Interviewer: The target is a type 1 glutamine amidotransferase from Acetobacteraceae.

Target sequence: MIAGRRVLIVRNSETAPEGAFGDWLAEGGARIEVTRGEDLPAREDAARAADLVVLLGSPHGVYDTHIPWVAAQRGIVARLAEAGRPIIGICFGAQMLAAATGGHAEPIGEGRAFLGVFANEEAADERFRGPFVRWHGDHFAVPPGAEVIARDGGTVQAFRQANRIGVQFHPEATAEIVKGWVARFADRVDGPAVLAAAERIAPPHALYEELVRSALAPR

Starting binder: MSRAEEILRRFEERYRRDALEHLLMLAFDARSDDPGEREEARRDIEDFRRAFVEIGVEELGMTPEEAREAFDRYLEENEDLRVLAEVLR

Structure prediction before any mutation:
Amino acid sequence: MIAGRRVLIVRNSETAPEGAFGDWLAEGGARIEVTRGEDLPAREDAARAADLVVLLGSPHGVYDTHIPWVAAQRGIVARLAEAGRPIIGICFGAQMLAAATGGHAEPIGEGRAFLGVFANEEAADERFRGPFVRWHGDHFAVPPGAEVIARDGGTVQAFRQANRIGVQFHPEATAEIVKGWVARFADRVDGPAVLAAAERIAPPHALYEELVRSALAPR
Amino acid sequence: MSRAEEILRRFEERYRRDALEHLLMLAFDARSDDPGEREEARRDIEDFRRAFVEIGVEELGMTPEEAREAFDRYLEENEDLRVLAEVLR
């Protein structure tokens, strides 16, 4: 389904690259272009022309509007959605997608975060059950009318609406990516345990297929 | 509470962000071996200072220079944040 498709990957931070998902897309024959979130405002036409836009994670929150590209990305994503462009959002990208299309994103509160490997207890589709890496201090409310695909402890972990799908967890994160996150949060996690758990997660190819199907061939 | 700490409290209310946690993450990235991560941190701390200065001017009646100096001094005086002061020079 992805072979020959133009995929624009929006890398919102150098710390959160496309990882195993990007590798899988390339192996599947996608024509990948990577742009930084900071450059997206100058690249809106390229995003509109792409067959698929992938919004990656960031250490920022959607509410960090003192950062010009964060402020601009909401409007760009809203316009892409209005133009019927397929979008996959991961972590911050899912929060941005939700916020741009009628939902909202905000801190979980009180310094709380999910940092490690978790399963989604409420997912009818086994492909969304995990375990997956989660690395976030924010959460989001889905847009009106969106389908909630997965939850954990009442927290939305995946949603879709039309040709747009967002996941709060990190299906793209490799052990090497997680190693970098552990270093940043060394005082908040059991780094060896988190890395060991992350190393046991094979890239979830069946989930990747469903993300792409949801975006490119919505029911 | 210092002028800088008061401005940071107002920053937190305005942007719904734990200011110290945000600055510590930027400081970590400013020390990264990856030039891209360092450059990203530089741009982000410049944006942060701009927002900080705006609040100091608008809400505390400071001049832009006074607010900038308060921010830079806050960074210098916190060992974990000092690298950000160096980046902004």

Designer: All structures and binding outcomes here are computed, not measured.

Interviewer: The first candidate has p.Tyr15Glu and p.Glu21Gly. Binder Tyr15 rests against target Thr65 and His66, while Glu21 grazes target Arg188. Does it bind less or more avidly?

Designer: Far less avidly, by prediction. Glu15 hydrogen-bonds to His66 but sits near target Asp64, and Gly21 makes no lasting contact. Charge repulsion and a glycine-weakened helix could both contribute.

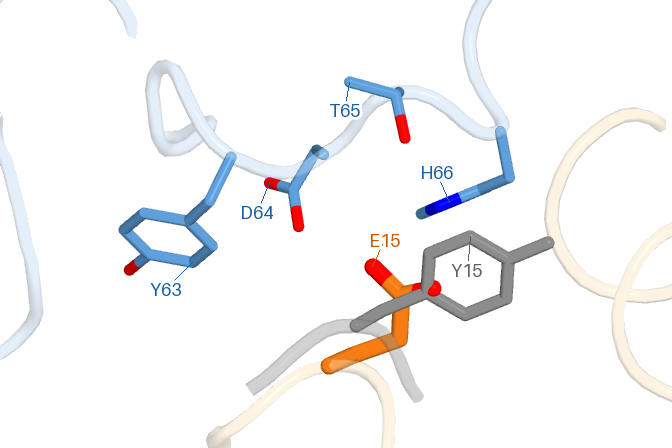
Position 15 in p.Tyr15Glu, with the old side chain gray, the new one orange, and target Tyr63, Asp64, Thr65 and His66 blue. Only one of the repeated predictions is pictured each time, with dashes for its possible hydrogen bonds; the text counts only contacts that most of the models share.

Interviewer: Binder Asp44, in helix 3, hydrogen-bonds to target His60 near the like-charged Glu38. Would p.Asp44Met tighten or loosen the grip?

Designer: Loosen it, in the model. Methionine still touches His60, but losing the hydrogen bond may outweigh relief from repulsion.

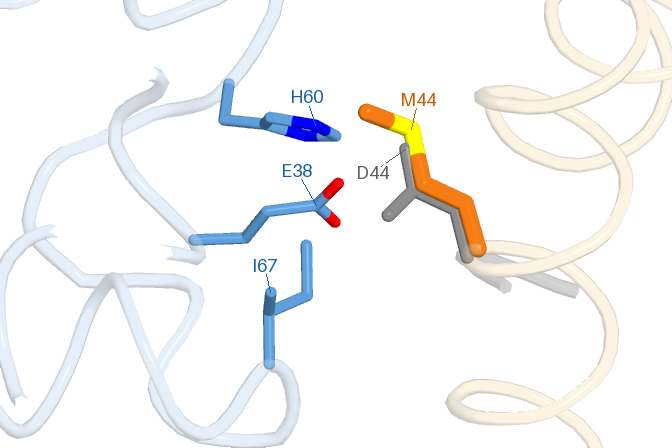
p.Asp44Met with target Glu38, His60 and Ile67.

Interviewer: If that same His60 partner gets p.Asp44Glu instead, does binding suffer?

Designer: Yes, predicted binding suffers. Glutamate keeps the bond to His60, though binder His22 loses its own to target His66. Hydrogen bonding to His60 is apparently not enough.

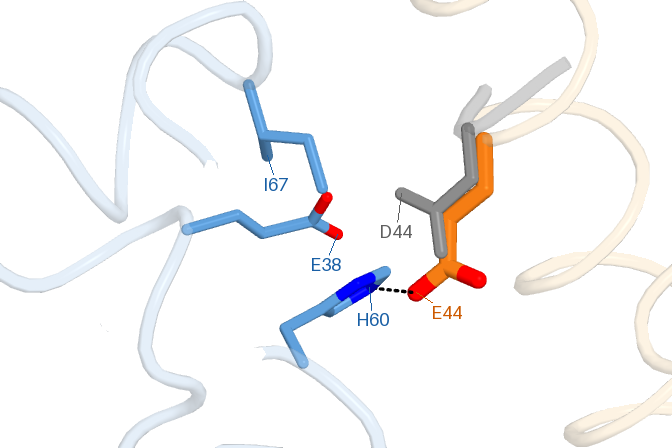
p.Asp44Glu with target Glu38, His60 and Ile67.

Interviewer: Binder Arg17 touches target Tyr63 and forms a salt bridge with Asp64; Asp29 forms one with target Arg184. Do p.Arg17Leu and p.Asp29Met favour or disfavour binding?

Designer: They disfavour it, as computed. Leu17 only brushes target Asp64 and His66, and Met29 brushes Thr15. The salt bridges probably go with too little packing in return.

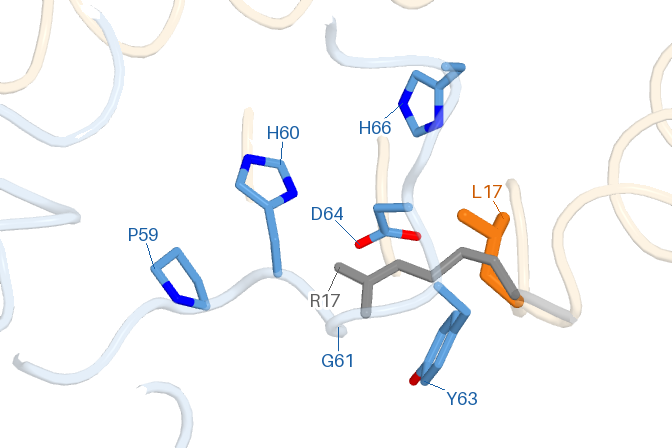
p.Arg17Leu with target Tyr63, Asp64 and His66.

Interviewer: Say we introduce p.Met25Asp and p.Gly36Asp. Binder Met25 lies against target Arg184, and Gly36 skims Glu14. Gain, loss or no real change?

Designer: A predicted loss. Asp25 finds no stable partner, and Asp36 brings negative charge against Glu14. Either could be responsible.

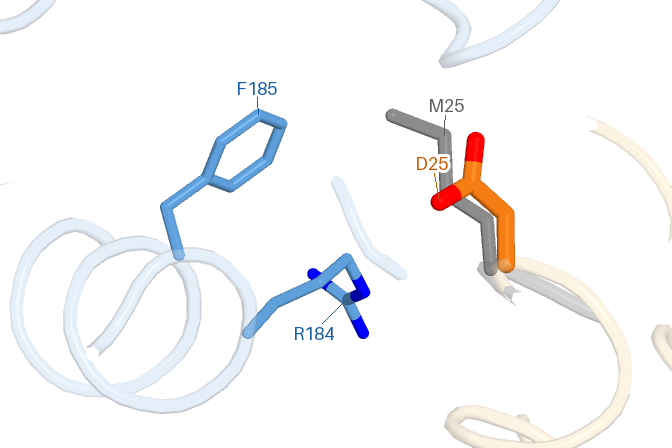
p.Met25Asp with target Arg184 and Phe185.

Interviewer: Binder Phe28, in helix 2, covers target Ala183 and Arg184, and Glu21 grazes Arg188. With p.Glu21Trp and p.Phe28Gln, is binding less or more avid?

Designer: Far less avid, the prediction says. No reliable bound arrangement emerges, so contacts cannot explain it.

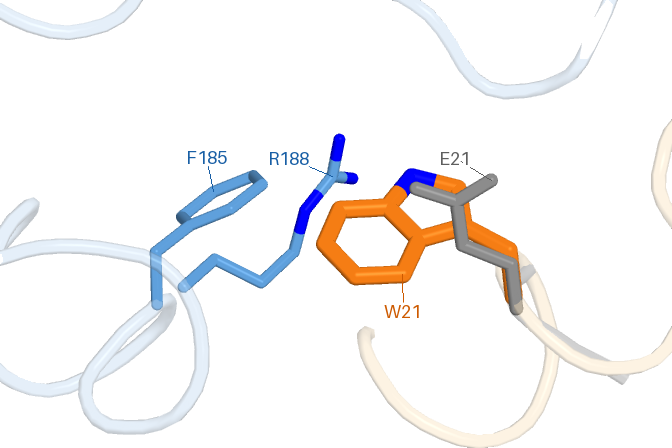
p.Glu21Trp, laid onto the earlier design's pose, with target Phe185 and Arg188.

Interviewer: At those same sites, would p.Glu21Arg with p.Phe28Gln tighten or loosen the grip?

Designer: The modelled grip loosens. Arg21 faces the like-charged target Arg188. Gln28 hydrogen-bonds to the Ala183 backbone and touches Arg184, but binder Met25 loses Arg184. The ring may matter, although p.Phe28Gln is never tested alone.

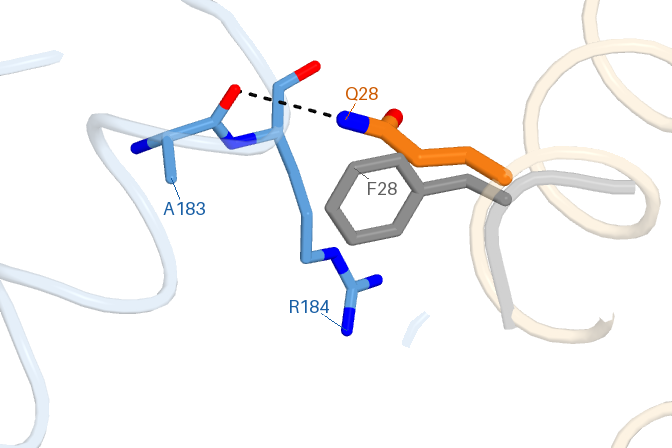
p.Phe28Gln with target Ala183 and Arg184.

Interviewer: Binder Glu40 hydrogen-bonds to target Ser13 and the backbone of Glu14, despite Glu14's like charge. With p.Glu40Lys, does binding suffer?

Designer: Yes, predicted binding suffers badly, with no dependable pose. Lysine might seem to complement Glu14, but it cannot accept hydrogen bonds, which is probably what this loop needs.

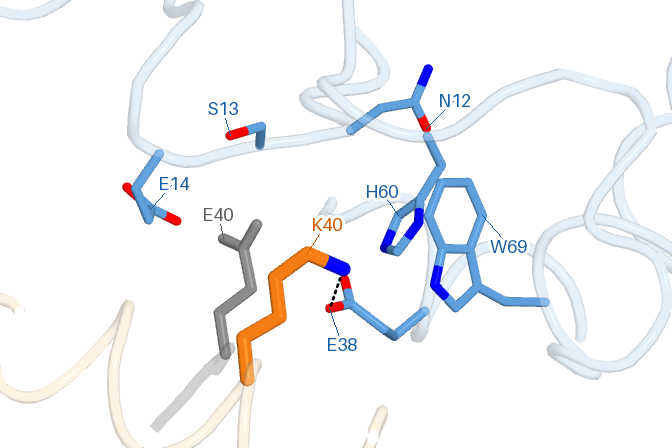
p.Glu40Lys with target Ser13, Glu14 and His60.

Interviewer: Binder Asp47 meets target Ile67 and Pro68, while Phe71 has no regular target contact. Do p.Asp47Ala and p.Phe71Leu favour or disfavour binding?

Designer: Neither, by prediction, so the baseline stays. Ala47 keeps Ile67, and Leu71 stays uninvolved. The acid at 47 seems dispensable.

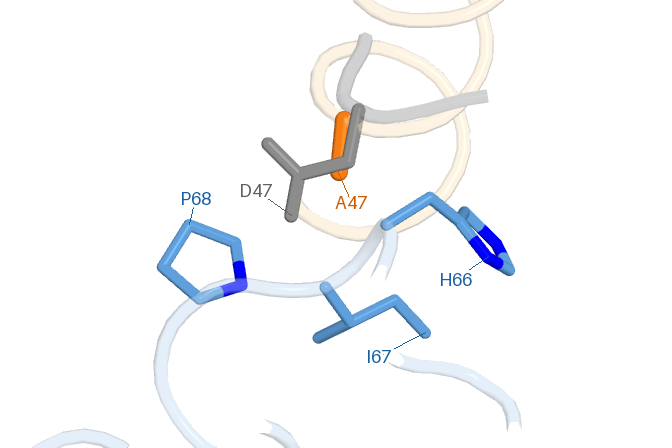
p.Asp47Ala with target His66, Ile67 and Pro68.

Interviewer: Say we make p.Glu40Tyr and p.Ala51Tyr. Binder Glu40 holds the target's Ser13 loop, and Ala51 skims His66. Gain, loss or no real change?

Designer: A large computed loss, without a trustworthy pose. Removing Glu40's hydrogen bonds is again a plausible cause, though Tyr51 may contribute.

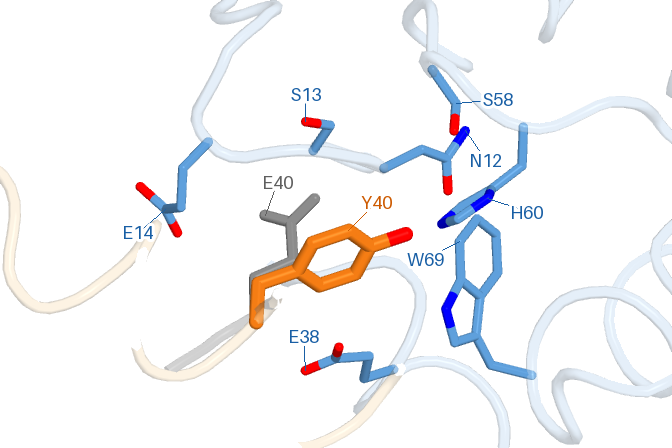
p.Glu40Tyr, laid onto the earlier design's pose, with target Ser13, Glu14 and His60.

Interviewer: Binder Met25 and Phe28 both lean on target Arg184, and Phe28 also on Ala183. Do p.Met25Phe and p.Phe28Trp make binding less or more avid?

Designer: Less avid, as modelled. Trp28 keeps the same partners, while Phe25 shifts to target Phe185. Extra bulk may fit this helix poorly.

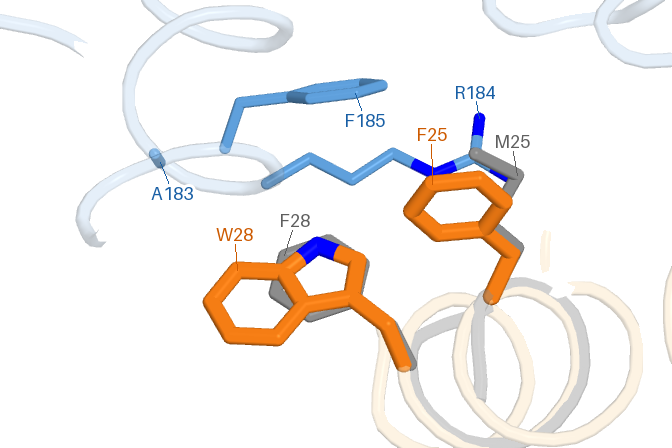
p.Phe28Trp and p.Met25Phe with target Ala183, Arg184 and Phe185.

Interviewer: Back to binder Arg17 and Asp29, paired with target Asp64 and Arg184. Would p.Arg17Tyr and p.Asp29Glu tighten or loosen the grip?

Designer: Loosen it greatly, by prediction. Tyr17 touches Asp64 and hydrogen-bonds to target His66, which binder His22 releases. Glu29 lies against target Thr15. Neither salt bridge survives, a likely cost.

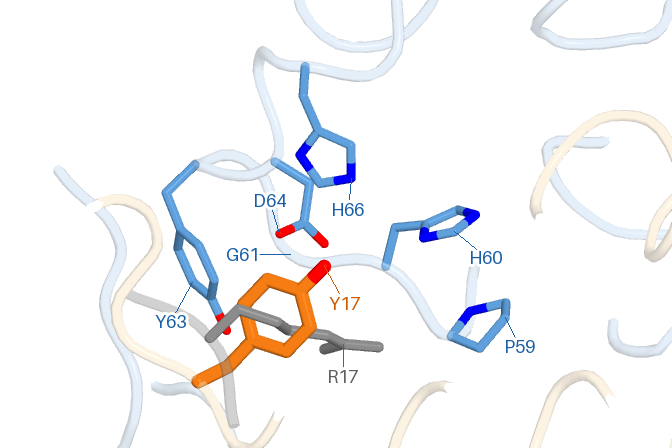
p.Arg17Tyr with target Tyr63, Asp64 and His66.

Interviewer: Binder Gly36 only skims target Glu14. With p.Gly36His, does binding suffer?

Designer: Yes, in the model. His36 contacts Glu14, but binder His22 and Met25 lose their holds on His66 and Arg184. A side chain here may nudge the binder out of position.

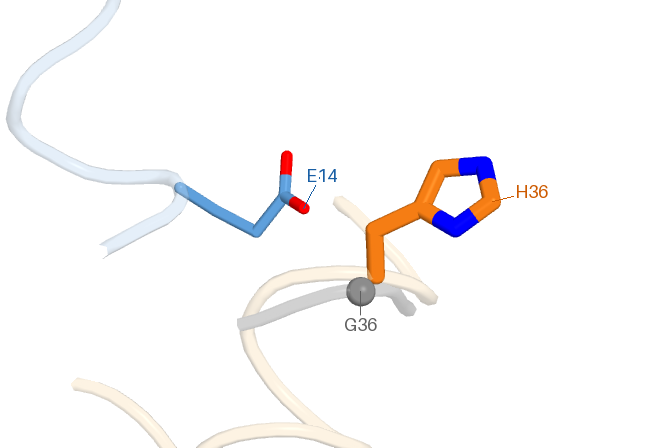
p.Gly36His with target Glu14.

Interviewer: Arg16, in a binder loop, forms a salt bridge with target Glu106. Does p.Arg16Tyr favour or disfavour binding?

Designer: It favours predicted binding and becomes the baseline. Tyr16 settles against target Tyr63 and Pro107, and ring packing plausibly outweighs the salt bridge. Binder Asp47 loses Pro68, and the bond from His22 to His66 goes too, so that bond looks expendable.

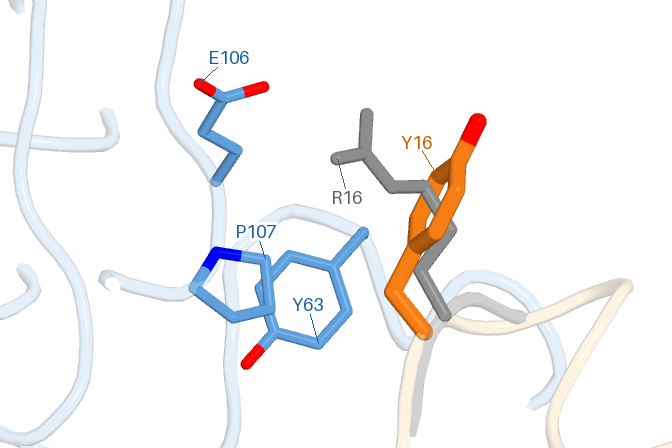
p.Arg16Tyr with target Tyr63, Glu106 and Pro107.

Interviewer: Say we add p.Glu37Ile and p.Asp47Tyr. Binder Glu37 touches target Thr15, and Asp47 now only Ile67. Gain, loss or no real change?

Designer: A predicted gain, and both are carried forward. Ile37 spans target Glu14 and Thr15, while Tyr47 covers Ile67 and Pro68. Broader nonpolar contact and less negative charge near an acidic surface probably help, but the credit cannot be divided.

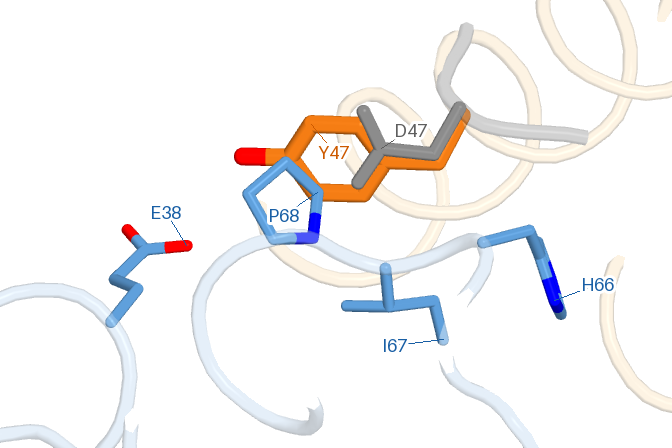
p.Asp47Tyr with target Glu38, Ile67 and Pro68.

Interviewer: Binder Asp29 still pairs with target Arg184, and Asp44 with His60. With p.Asp29Tyr and p.Asp44His, is binding less or more avid than the baseline's?

Designer: More avid, as computed, so both stay. Tyr29 reaches target Thr15, Pro59 and Arg184. His44 nestles among Glu38, His60 and Ile67 and hydrogen-bonds to Trp69. These rings may fill space that earlier replacements did not, though neither is tested alone. Meanwhile, binder Tyr16 loses its contacts with Tyr63 and Pro107.

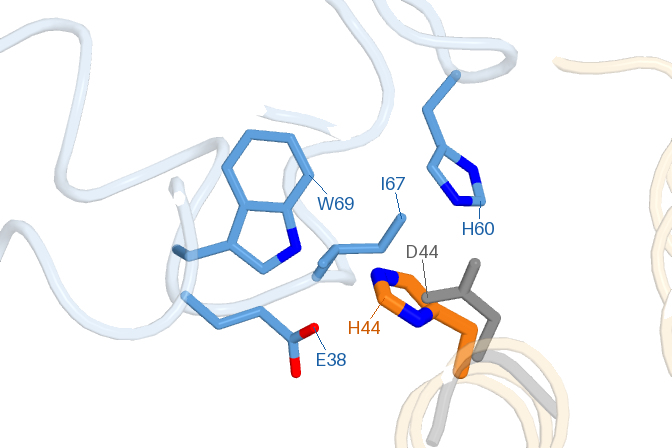
p.Asp44His with target Glu38, His60, Ile67 and Trp69.

Interviewer: Which design is best overall?

Designer: This last one, combining p.Arg16Tyr, p.Asp29Tyr, p.Glu37Ile, p.Asp44His and p.Asp47Tyr. It is predicted to bind far better than the start, with a confidently modelled interface.

Final binder: MSRAEEILRRFEERYYRDALEHLLMLAFYARSDDPGIREEARRHIEYFRRAFVEIGVEELGMTPEEAREAFDRYLEENEDLRVLAEVLR

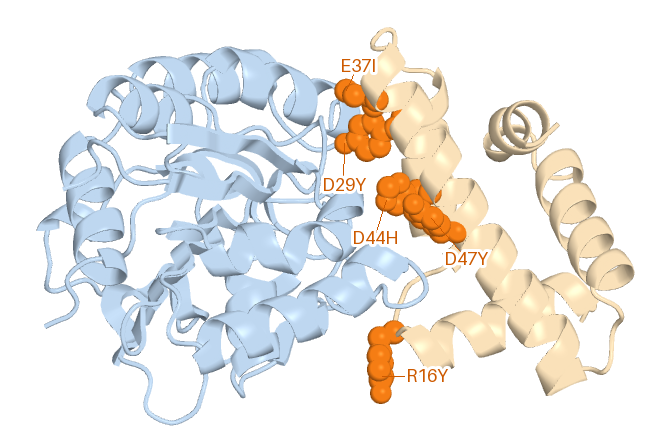
The final complex, target pale blue and binder pale orange, with side chains that differ from the start as orange spheres.

Interviewer: What does this target want from a binder?

Designer: The predictions favour keeping binder Glu40 to hydrogen-bond with the target's Ser13 loop, and Arg17 to pair with Asp64. They favour Tyr15 against target Thr65 and His66, and Met25 and Phe28 against Arg184, although only Glu40 among these is tested alone.

Around that core, they favour uncharged packing: tyrosine at binder 29 and 47, isoleucine at 37, and at 44 a histidine that also bonds to target Trp69. These arrive in pairs, so their individual worth is uncertain. Tyrosine at 16 helps by itself, though its contacts do not persist.

The predictions discourage replacing binder Glu40 or enlarging Gly36. More tentatively, they discourage bulkier residues at 25 and 28 together, and new like charges beside target Glu14, Asp64 or Arg188.